The binder covered a patch of helices and adjoining loop on the Toprim domain of recombination protein RecR from Halorhodospira halophila, a surface where leucine, proline and aromatic side chains lay among acidic ones.

Target sequence: TLLCVVESSADVFALEQATDFQGLYFVLGGALSPLDGIGPEELGLDRLQQRLEAGEVEEIILATNPTIEGEATAHYVQSLAAERGVRTTRIAHGVP

The starting binder was an antibody Fv: VH: QITLKESGPTLVKPTQTLTLTCTFSGFSLSDSDAIGSWIRQPPGKALEWLASIDSNDKKAYNPSLKSRLTVTKDTSKNQVVLTMTNMDPVDTATYYCARMGFENPEYWGQGTLVTVSS VL: DIQMTQSPSSLSTSVGDRVTITCRASQDISLLLAWYQQKPGKAPKLLIYDATKLHSGVASRFSGSGSGTDFTFTISSLQPEDVATYFCQQGYRLPYTFGQGTKLEIK

Modelled complex:
Amino acid sequence: TLLCVVESSADVFALEQATDFQGLYFVLGGALSPLDGIGPEELGLDRLQQRLEAGEVEEIILATNPTIEGEATAHYVQSLAAERGVRTTRIAHGVP
Amino acid sequence: QITLKESGPTLVKPTQTLTLTCTFSGFSLSDSDAIGSWIRQPPGKALEWLASIDSNDKKAYNPSLKSRLTVTKDTSKNQVVLTMTNMDPVDTATYYCARMGFENPEYWGQGTLVTVSS
Amino acid sequence: DIQMTQSPSSLSTSVGDRVTITCRASQDISLLLAWYQQKPGKAPKLLIYDATKLHSGVASRFSGSGSGTDFTFTISSLQPEDVATYFCQQGYRLPYTFGQGTKLEIK
């Protein structure tokens, strides 16, 4: 199945309005921010890892914002997915 | 080619304030993914992360040293500056600046040995 | 703070041998572990990040594995130029912390 990782519920709404995406969403509720002490645990990325280990996900679309935090989050998820053989695609949908 | 160079005094006396400057070449501190960091290594001991500063001027400090550290940047000069107050002989170390990847120092300066002695 | 403990503290072996160094984190750090090589008087050089990924320009004889708390660094066939101290670093939570290092020598 196809899973789109976004930072917030507002991102889901924006993507639903702008695209014909027909997969599932994983809403983080934020982004990694090492300098603010927001790590994978705070974002529930252990739950995402469990879904990847279950083998249900074939591809992840990384739709976090093009910010330091959003790119760090995309990087981390890409690494989790690669460890499980899950393909990732990075798209940008936020502002510059 | 990314390069980093530390500059500043190599000898300071106890209680003095240390100021070190790191000059970056081959990339800009205004780049959206730029994070500069300071790490030190006492002779024969493990590396110790001191401070980081990102392109948005967000800063983080090692909690054990936070009251003594200030990190700033000057994007027009492409420099990151570390200030450490109340130096003590135990602070003798090689001080490195680095450009971070996402969660790890990726490119390091050559380092500068700072000796704290009366 | 997350403690990083390396084993062994030193290792002496022969050219061509397989070298294994381990790193244990005091808590789960997922895959956010890097390995560095440091030669005397020089800055550290990043070899592996995210536990398993080779940094650009790094020889393929270096590899890493593990996740969670237990990580392994391997040199598949030791070369003379690999004499150095190797150490791990966690990037999971501030303060970033480093292992104490493993000094690698050739017999």

All structures and binding outcomes described here were predicted by computer, and none came from an experiment. Residues are numbered sequentially along each chain, not by an antibody scheme. Binder residues are marked heavy or light, and all others belong to the target. Each variant was compared with the parent sequence, meaning the best design up to that point.

The first variant put histidine in place of light Arg93, a CDR-L3 residue that formed salt bridges with target Glu41 and Glu42. The edit was predicted to be harmful. No reliable binding pose emerged, perhaps because a short, mostly uncharged histidine was a poorer match for this acidic spot.

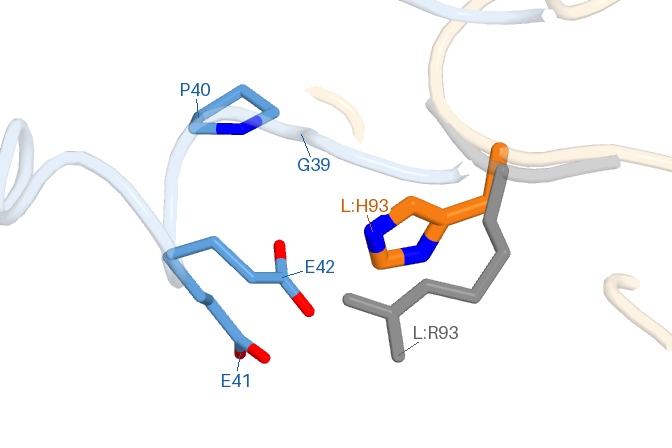
Histidine (orange) in place of light Arg93 (gray), with target Pro40, Glu41 and Glu42 (blue). Dashes in these pictures mark polar contacts in a single prediction; some don't hold up in repeat predictions, and the text doesn't count them.

Next came threonine in place of heavy Asp33 and phenylalanine in place of heavy Ser52. The original residues only grazed target Ile68 and Leu35, respectively. Together the edits were predicted to be deleterious, and the complex could not be modelled with confidence. The large ring may have crowded Leu35, though neither edit was tested alone.

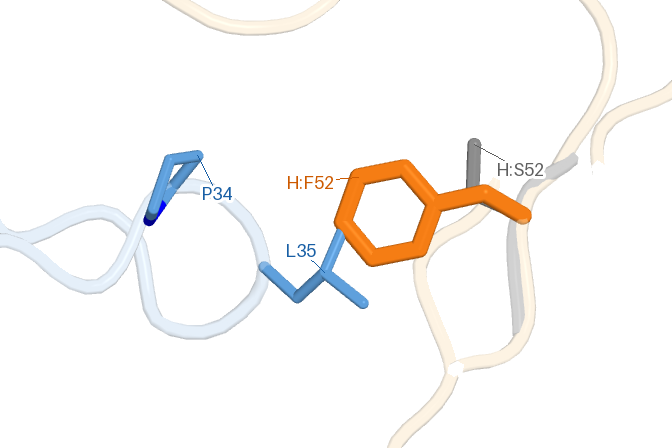
Phenylalanine in place of heavy Ser52, overlaid on the parent pose beside target Pro34 and Leu35.

Leucine in place of heavy Phe102 altered a CDR-H3 residue that rested against target Ala72 and His75. This was predicted to be harmful and left the binding mode uncertain. Leucine is also hydrophobic, so the reach or flat face of the ring probably mattered against this helix.

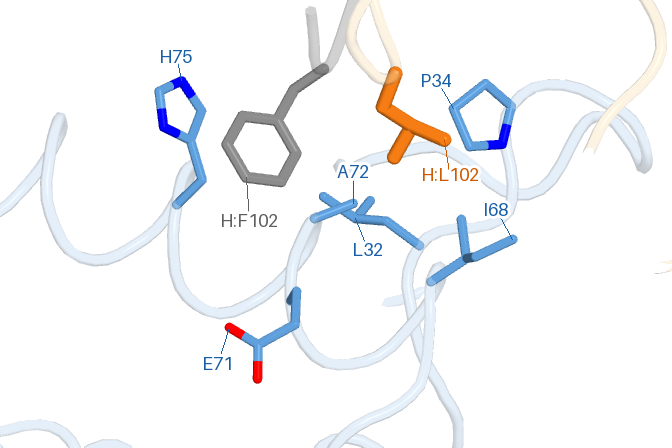
Leucine in place of heavy Phe102, overlaid on the parent pose near target Ile68, Ala72 and His75.

Another variant combined leucine in place of heavy Phe102 with phenylalanine in place of light Leu94, which touched target Pro34 and Leu35. The pair was predicted to be deleterious. It gave no trustworthy pose, and a ring added in CDR-L3 apparently could not make up for the one removed from CDR-H3.

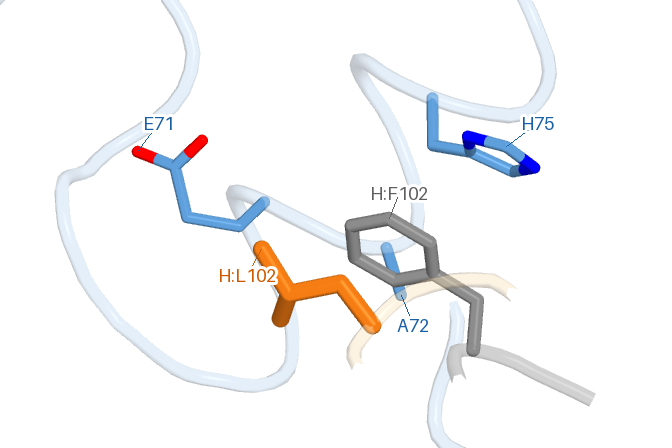
Leucine in place of heavy Phe102, superimposed on the parent pose with target Glu71, Ala72 and His75.

Proline in place of heavy Lys58 was paired with glycine in place of light Leu32. The CDR-H2 lysine had hydrogen-bonded to target Ser33, lain against Leu35 and formed salt bridges with Asp36 and Glu69, while the CDR-L1 leucine touched target Tyr76. The combination was predicted to be harmful, with no dependable model of the complex. Lost charge, lost nonpolar contact or altered backbone flexibility could each have contributed.

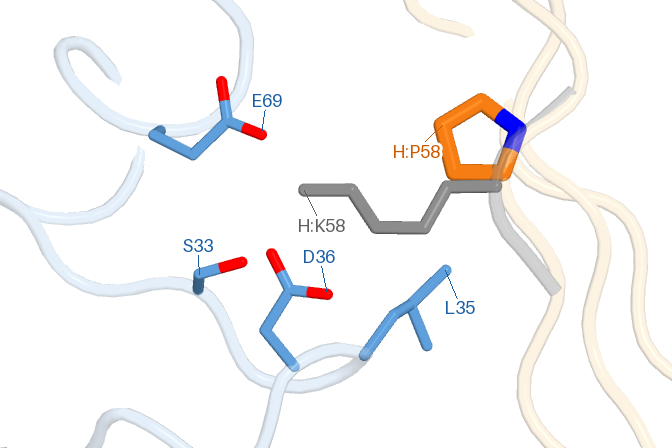
Proline in place of heavy Lys58, overlaid on the parent pose with target Ser33, Leu35, Asp36 and Glu69.

Within CDR-H2, threonine in place of heavy Asp54 accompanied asparagine in place of heavy Ala60. Both original residues contacted target Leu35, and the aspartate also met Ile68 and sat near the like charge of Glu69. These edits were predicted to be deleterious. The pose was unresolved, but any relief of charge repulsion may have been outweighed by a poorer fit around Leu35.

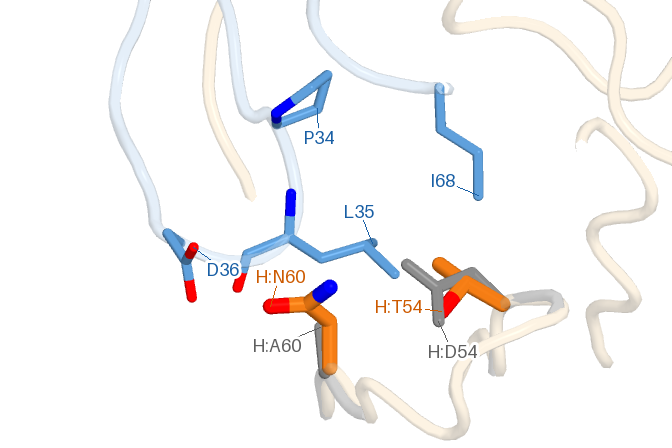
Threonine in place of heavy Asp54 and asparagine in place of heavy Ala60, overlaid on the parent pose near target Leu35 and Ile68.

Isoleucine in place of light Ser30 changed a CDR-L1 residue that lay against target Tyr76 and hydrogen-bonded to it. The change was predicted to be harmful, and the binder could not be placed reliably. Isoleucine is bulkier and has no hydroxyl, which suggested that a small polar group suited this position.

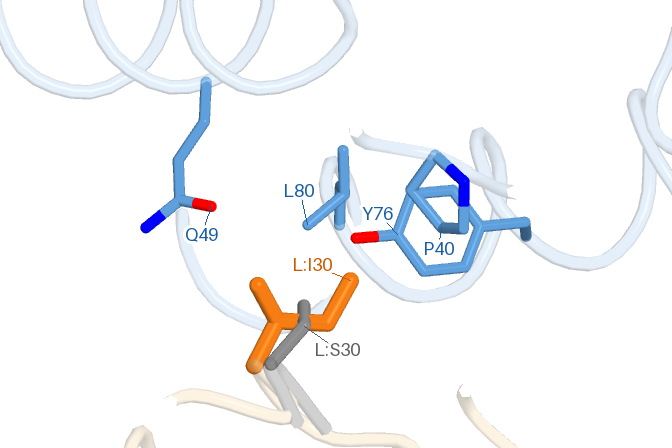
Isoleucine in place of light Ser30, superimposed on the parent pose with target Pro40, Gln49, Tyr76 and Leu80.

In CDR-L3, tryptophan in place of light Tyr92 came with valine in place of light Arg93. The tyrosine had leaned on target Pro40, beside the arginine's salt bridges to Glu41 and Glu42. This variant was predicted to be deleterious and yielded no convincing pose. It again removed a positive charge near the glutamates, although the larger ring might also have fitted badly.

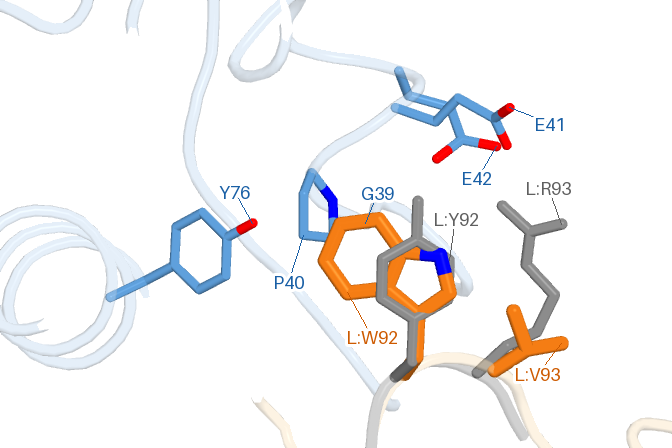
Tryptophan in place of light Tyr92 and valine in place of light Arg93, overlaid on the parent pose near target Pro40, Glu41 and Glu42.

Tyrosine was then tried in place of light Lys53, a CDR-L2 residue hydrogen-bonded to target Ser79. It was predicted to be harmful. Its contacts remained uncertain, but a rigid ring may have been unable to position a polar group as the flexible lysine did.

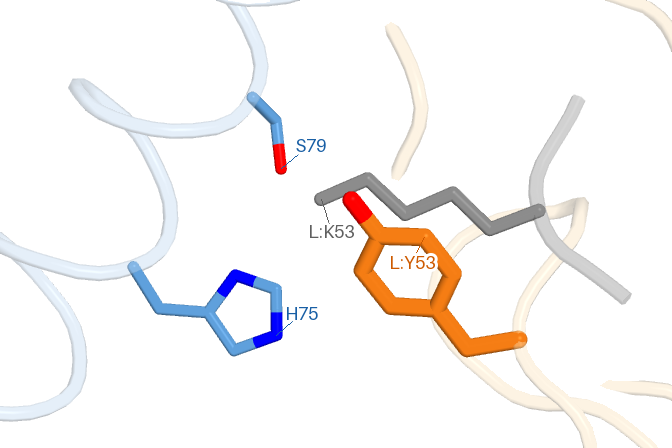
Tyrosine in place of light Lys53, with target His75 and Ser79.

Valine in place of heavy Lys58 and glycine in place of heavy Ala60 changed two neighbours of target Leu35, the lysine also being a partner of Ser33, Asp36 and Glu69. The pair was predicted to be deleterious, and no secure arrangement was found. Shortening both side chains plausibly uncovered Leu35 while giving up the lysine's charge.

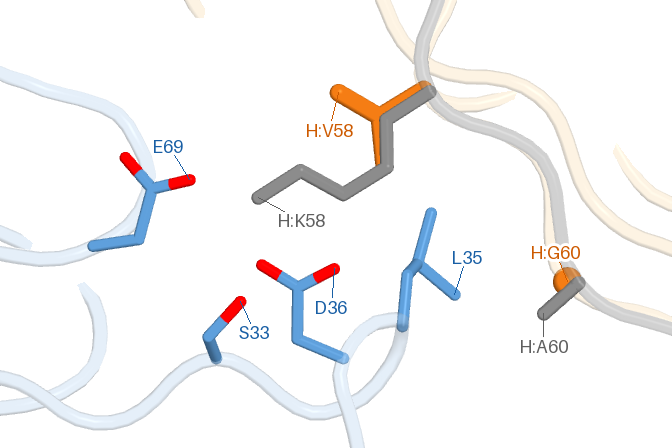
Valine in place of heavy Lys58 and glycine in place of heavy Ala60, overlaid on the parent pose with target Ser33, Leu35, Asp36 and Glu69.

Tryptophan in place of heavy Glu103 changed a CDR-H3 residue that had no consistent contact with the target. The edit was predicted to be strongly beneficial and entered the parent sequence. The indole settled against target Leu32, Pro34 and Ala72. Elsewhere, heavy Ser52 gained contact with Leu35, and light Leu94 lost contact with Pro34. The likely gain came from covering a nonpolar patch, perhaps aided by removing a negative charge near an acidic surface.

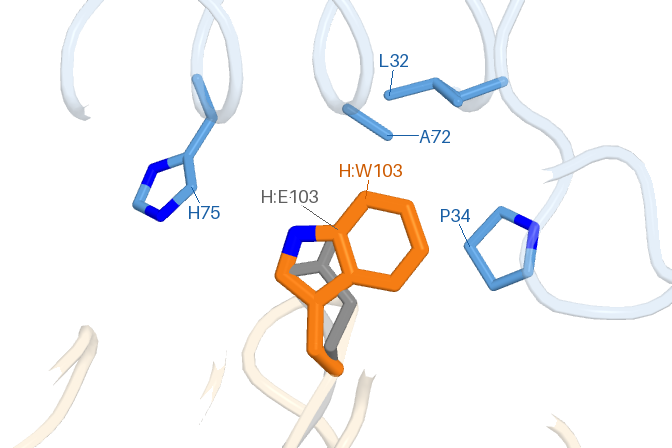
Tryptophan in place of heavy Glu103, with target Leu32, Pro34, Ala72 and His75.

On that background, histidine in place of heavy Glu106 was combined with phenylalanine in place of light Leu31. The glutamate had no lasting target contact, whereas the leucine touched Ser79 and Leu80. The pair was predicted to be helpful, and both edits were carried forward. The phenylalanine kept the leucine's contacts and added Tyr76, the histidine found no stable partner, and light Asp50 lost its hydrogen bond to Ser79. Broader coverage of the helix was a plausible cause, but an effect of removing the glutamate's charge could not be excluded.

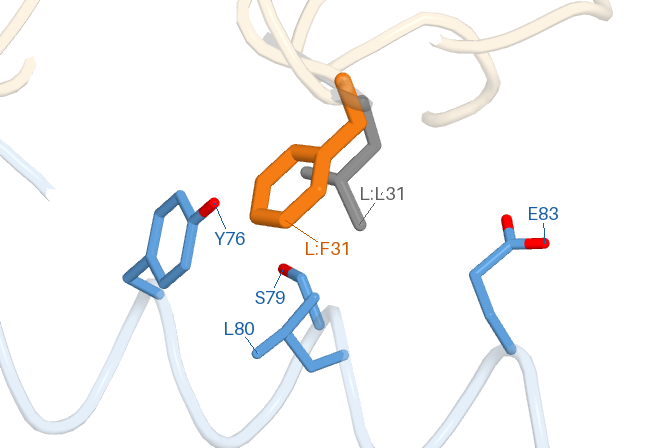
Phenylalanine in place of light Leu31, with target Tyr76, Ser79, Leu80 and Glu83.

Leucine in place of light Asp50 altered a CDR-L2 residue that still hydrogen-bonded to target His75. This was predicted to be harmful. The leucine merely brushed Ser79, so a polar interaction seemed to have been surrendered for little nonpolar contact.

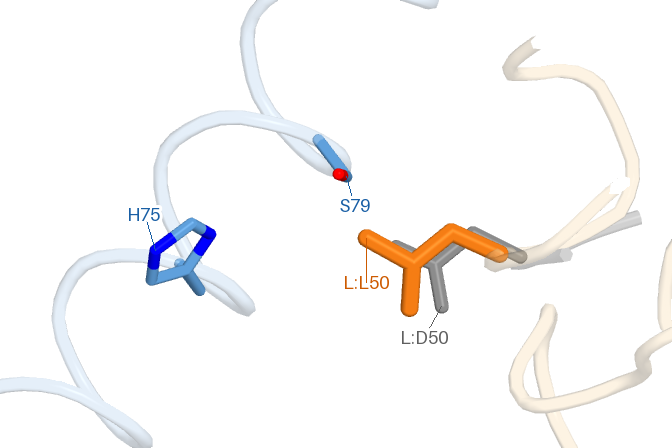
Leucine in place of light Asp50, with target His75 and Ser79.

The next variant restored leucine in place of light Phe31 and put threonine in place of light Asp50. The ring had covered target Tyr76, Ser79 and Leu80, and the aspartate had bonded to His75. The combination was predicted to be strongly deleterious. Leucine touched Ser79, Leu80 and Glu83 but not Tyr76, and threonine only skimmed Ser79. Loosening two holds on the same helix may explain the size of the loss.

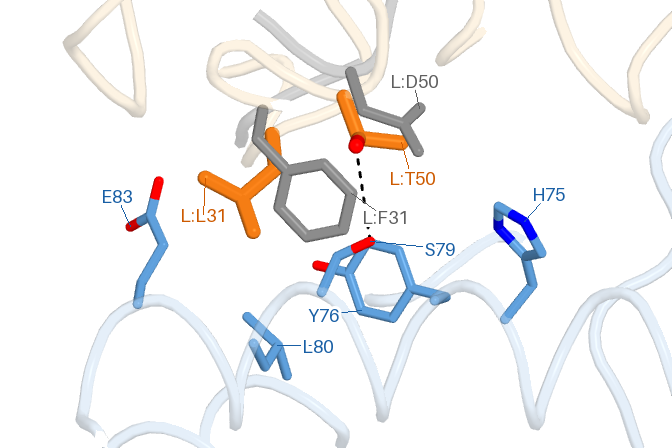
Leucine in place of light Phe31 and threonine in place of light Asp50, with target His75, Tyr76, Ser79, Leu80 and Glu83.

Glutamine in place of light Asp50 offered another substitute for the partner of target His75. It was predicted to be neutral, and the parent sequence kept its aspartate. Glutamine hydrogen-bonded to Ser79 instead, while heavy Trp103 lost contacts it had made in the parent with target Leu32 and His75. Set beside leucine and threonine, this suggested that reaching the helix with a hydrogen bond mattered more than carrying a negative charge.

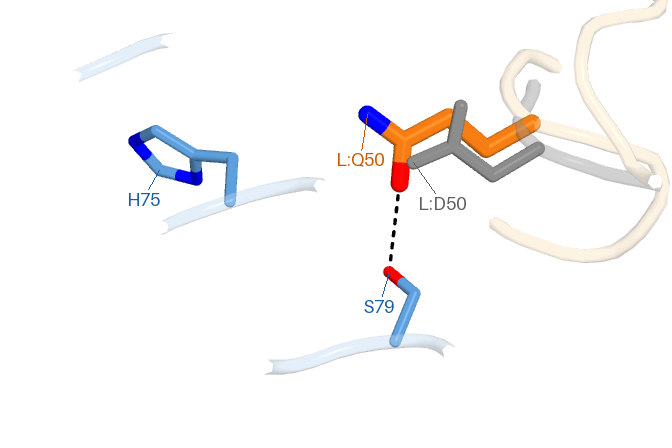
Glutamine in place of light Asp50, with target His75 and Ser79.

Lysine in place of light Arg93 revisited the salt bridges to target Glu41 and Glu42. The edit was predicted to be harmless, though it brought no gain and was not kept. Lysine made no persistent target contact, so those salt bridges appeared dispensable in this parent. A general attraction between opposite charges could explain why lysine was tolerated and histidine was not, although they were tried in different parents.

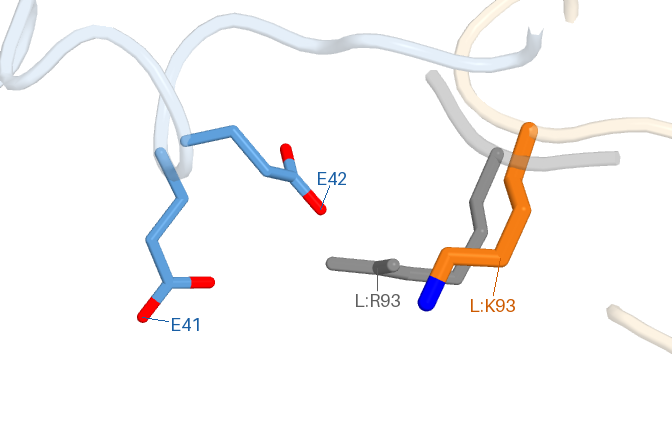
Lysine in place of light Arg93, with target Glu41 and Glu42.

Tyrosine in place of light Leu32 was joined by threonine in place of light Asp50, changing residues that contacted target Tyr76 and His75, respectively. The variant was predicted to be very harmful and had no credible pose. Tyrosine may have crowded the helix, and threonine may have been too short to bond to it. Threonine had now appeared in two large losses, but never on its own.

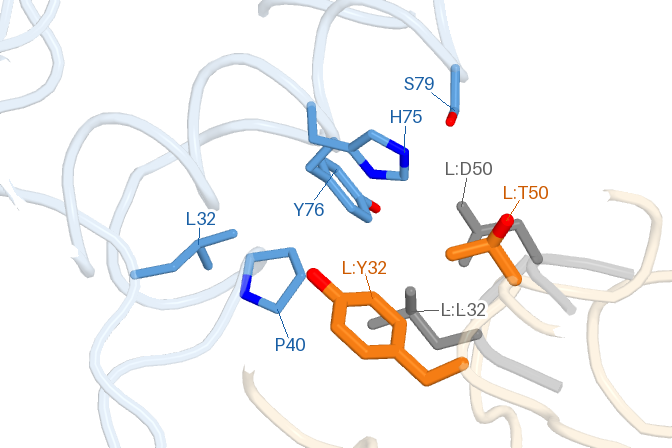
Tyrosine in place of light Leu32 and threonine in place of light Asp50, with target Leu32, Pro40, His75, Tyr76 and Ser79.

Arginine in place of heavy Ile35 was paired with phenylalanine in place of heavy Trp103. The CDR-H1 isoleucine had scarcely reached target Ile68, while the tryptophan in this parent spanned target Leu32, Pro34, Ala72, His75 and Tyr76. The edits were predicted to be beneficial, and both were kept. Arginine made no regular target contact, and the new phenylalanine touched only Pro34. However, heavy Phe102 gained target Leu32 and Pro34 while leaving Glu71, and heavy Asp33 closed against Ile68. Target Glu69 lost both its unfavorable proximity to heavy Asp54 and its salt bridge with heavy Lys58. The smaller ring may have let its neighbour shift onto the nonpolar patch, or arginine may have improved the charge balance, but the contacts did not settle which edit helped.

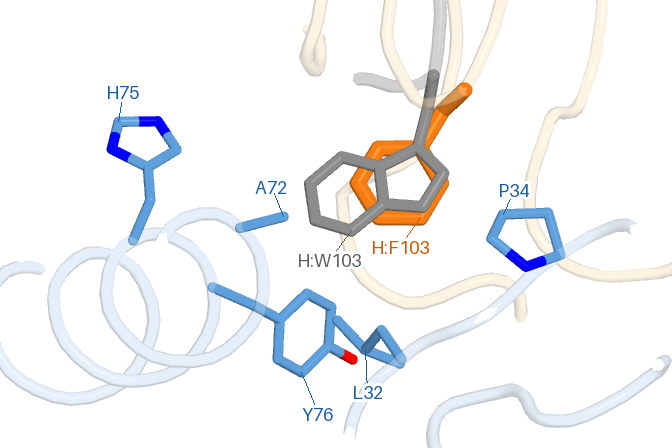
Phenylalanine in place of heavy Trp103, with target Leu32, Pro34, Ala72, His75 and Tyr76.

That variant was the best design overall, with a confidently modelled interface and predicted binding far better than at the start. It carried arginine in place of heavy Ile35, phenylalanine in place of heavy Glu103, histidine in place of heavy Glu106 and phenylalanine in place of light Leu31.

Final sequence: VH: QITLKESGPTLVKPTQTLTLTCTFSGFSLSDSDARGSWIRQPPGKALEWLASIDSNDKKAYNPSLKSRLTVTKDTSKNQVVLTMTNMDPVDTATYYCARMGFFNPHYWGQGTLVTVSS VL: DIQMTQSPSSLSTSVGDRVTITCRASQDISFLLAWYQQKPGKAPKLLIYDATKLHSGVASRFSGSGSGTDFTFTISSLQPEDVATYFCQQGYRLPYTFGQGTKLEIK

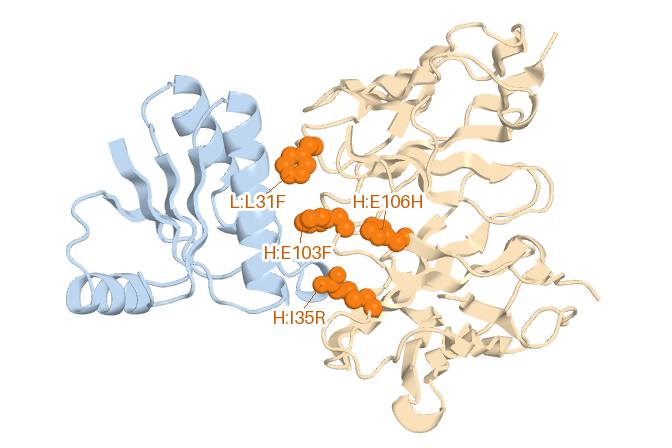
The final complex, with the target in pale blue, the binder in pale orange and the side chains that differ from the start as orange spheres.

For this target, the predictions favored aromatic side chains at heavy positions 102 and 103, together covering the nonpolar surface around target Leu32, Pro34 and Ala72. Replacing the acid at heavy 103 with a ring was the clearest gain, though the best design did not need the largest ring. Along the helix bearing target Tyr76, they favored a small polar residue at light 30 and retention of leucine at light 32. Phenylalanine at light 31 also belonged to the best design, but like heavy Arg35 and heavy His106, it was never tested alone.

Around these contacts, the predictions favored keeping heavy Ser52, Asp54 and Ala60 about target Leu35, heavy Lys58 beside Asp36, light Tyr92 against Pro40 and a positive residue at light 93 near Glu41. Side chains capable of hydrogen bonding suited light 50 and 53: aspartate or glutamine at the former and lysine at the latter. In the final model it was light Lys53 that bonded to target His75.

The predictions argued against removing the ring at heavy 102, putting branched nonpolar residues at light 30 or 50, placing tyrosine at light 53 or dropping the positive charge at light 93. On the weaker evidence of paired edits, they also discouraged reshaping the CDR-H2 residues around target Leu35.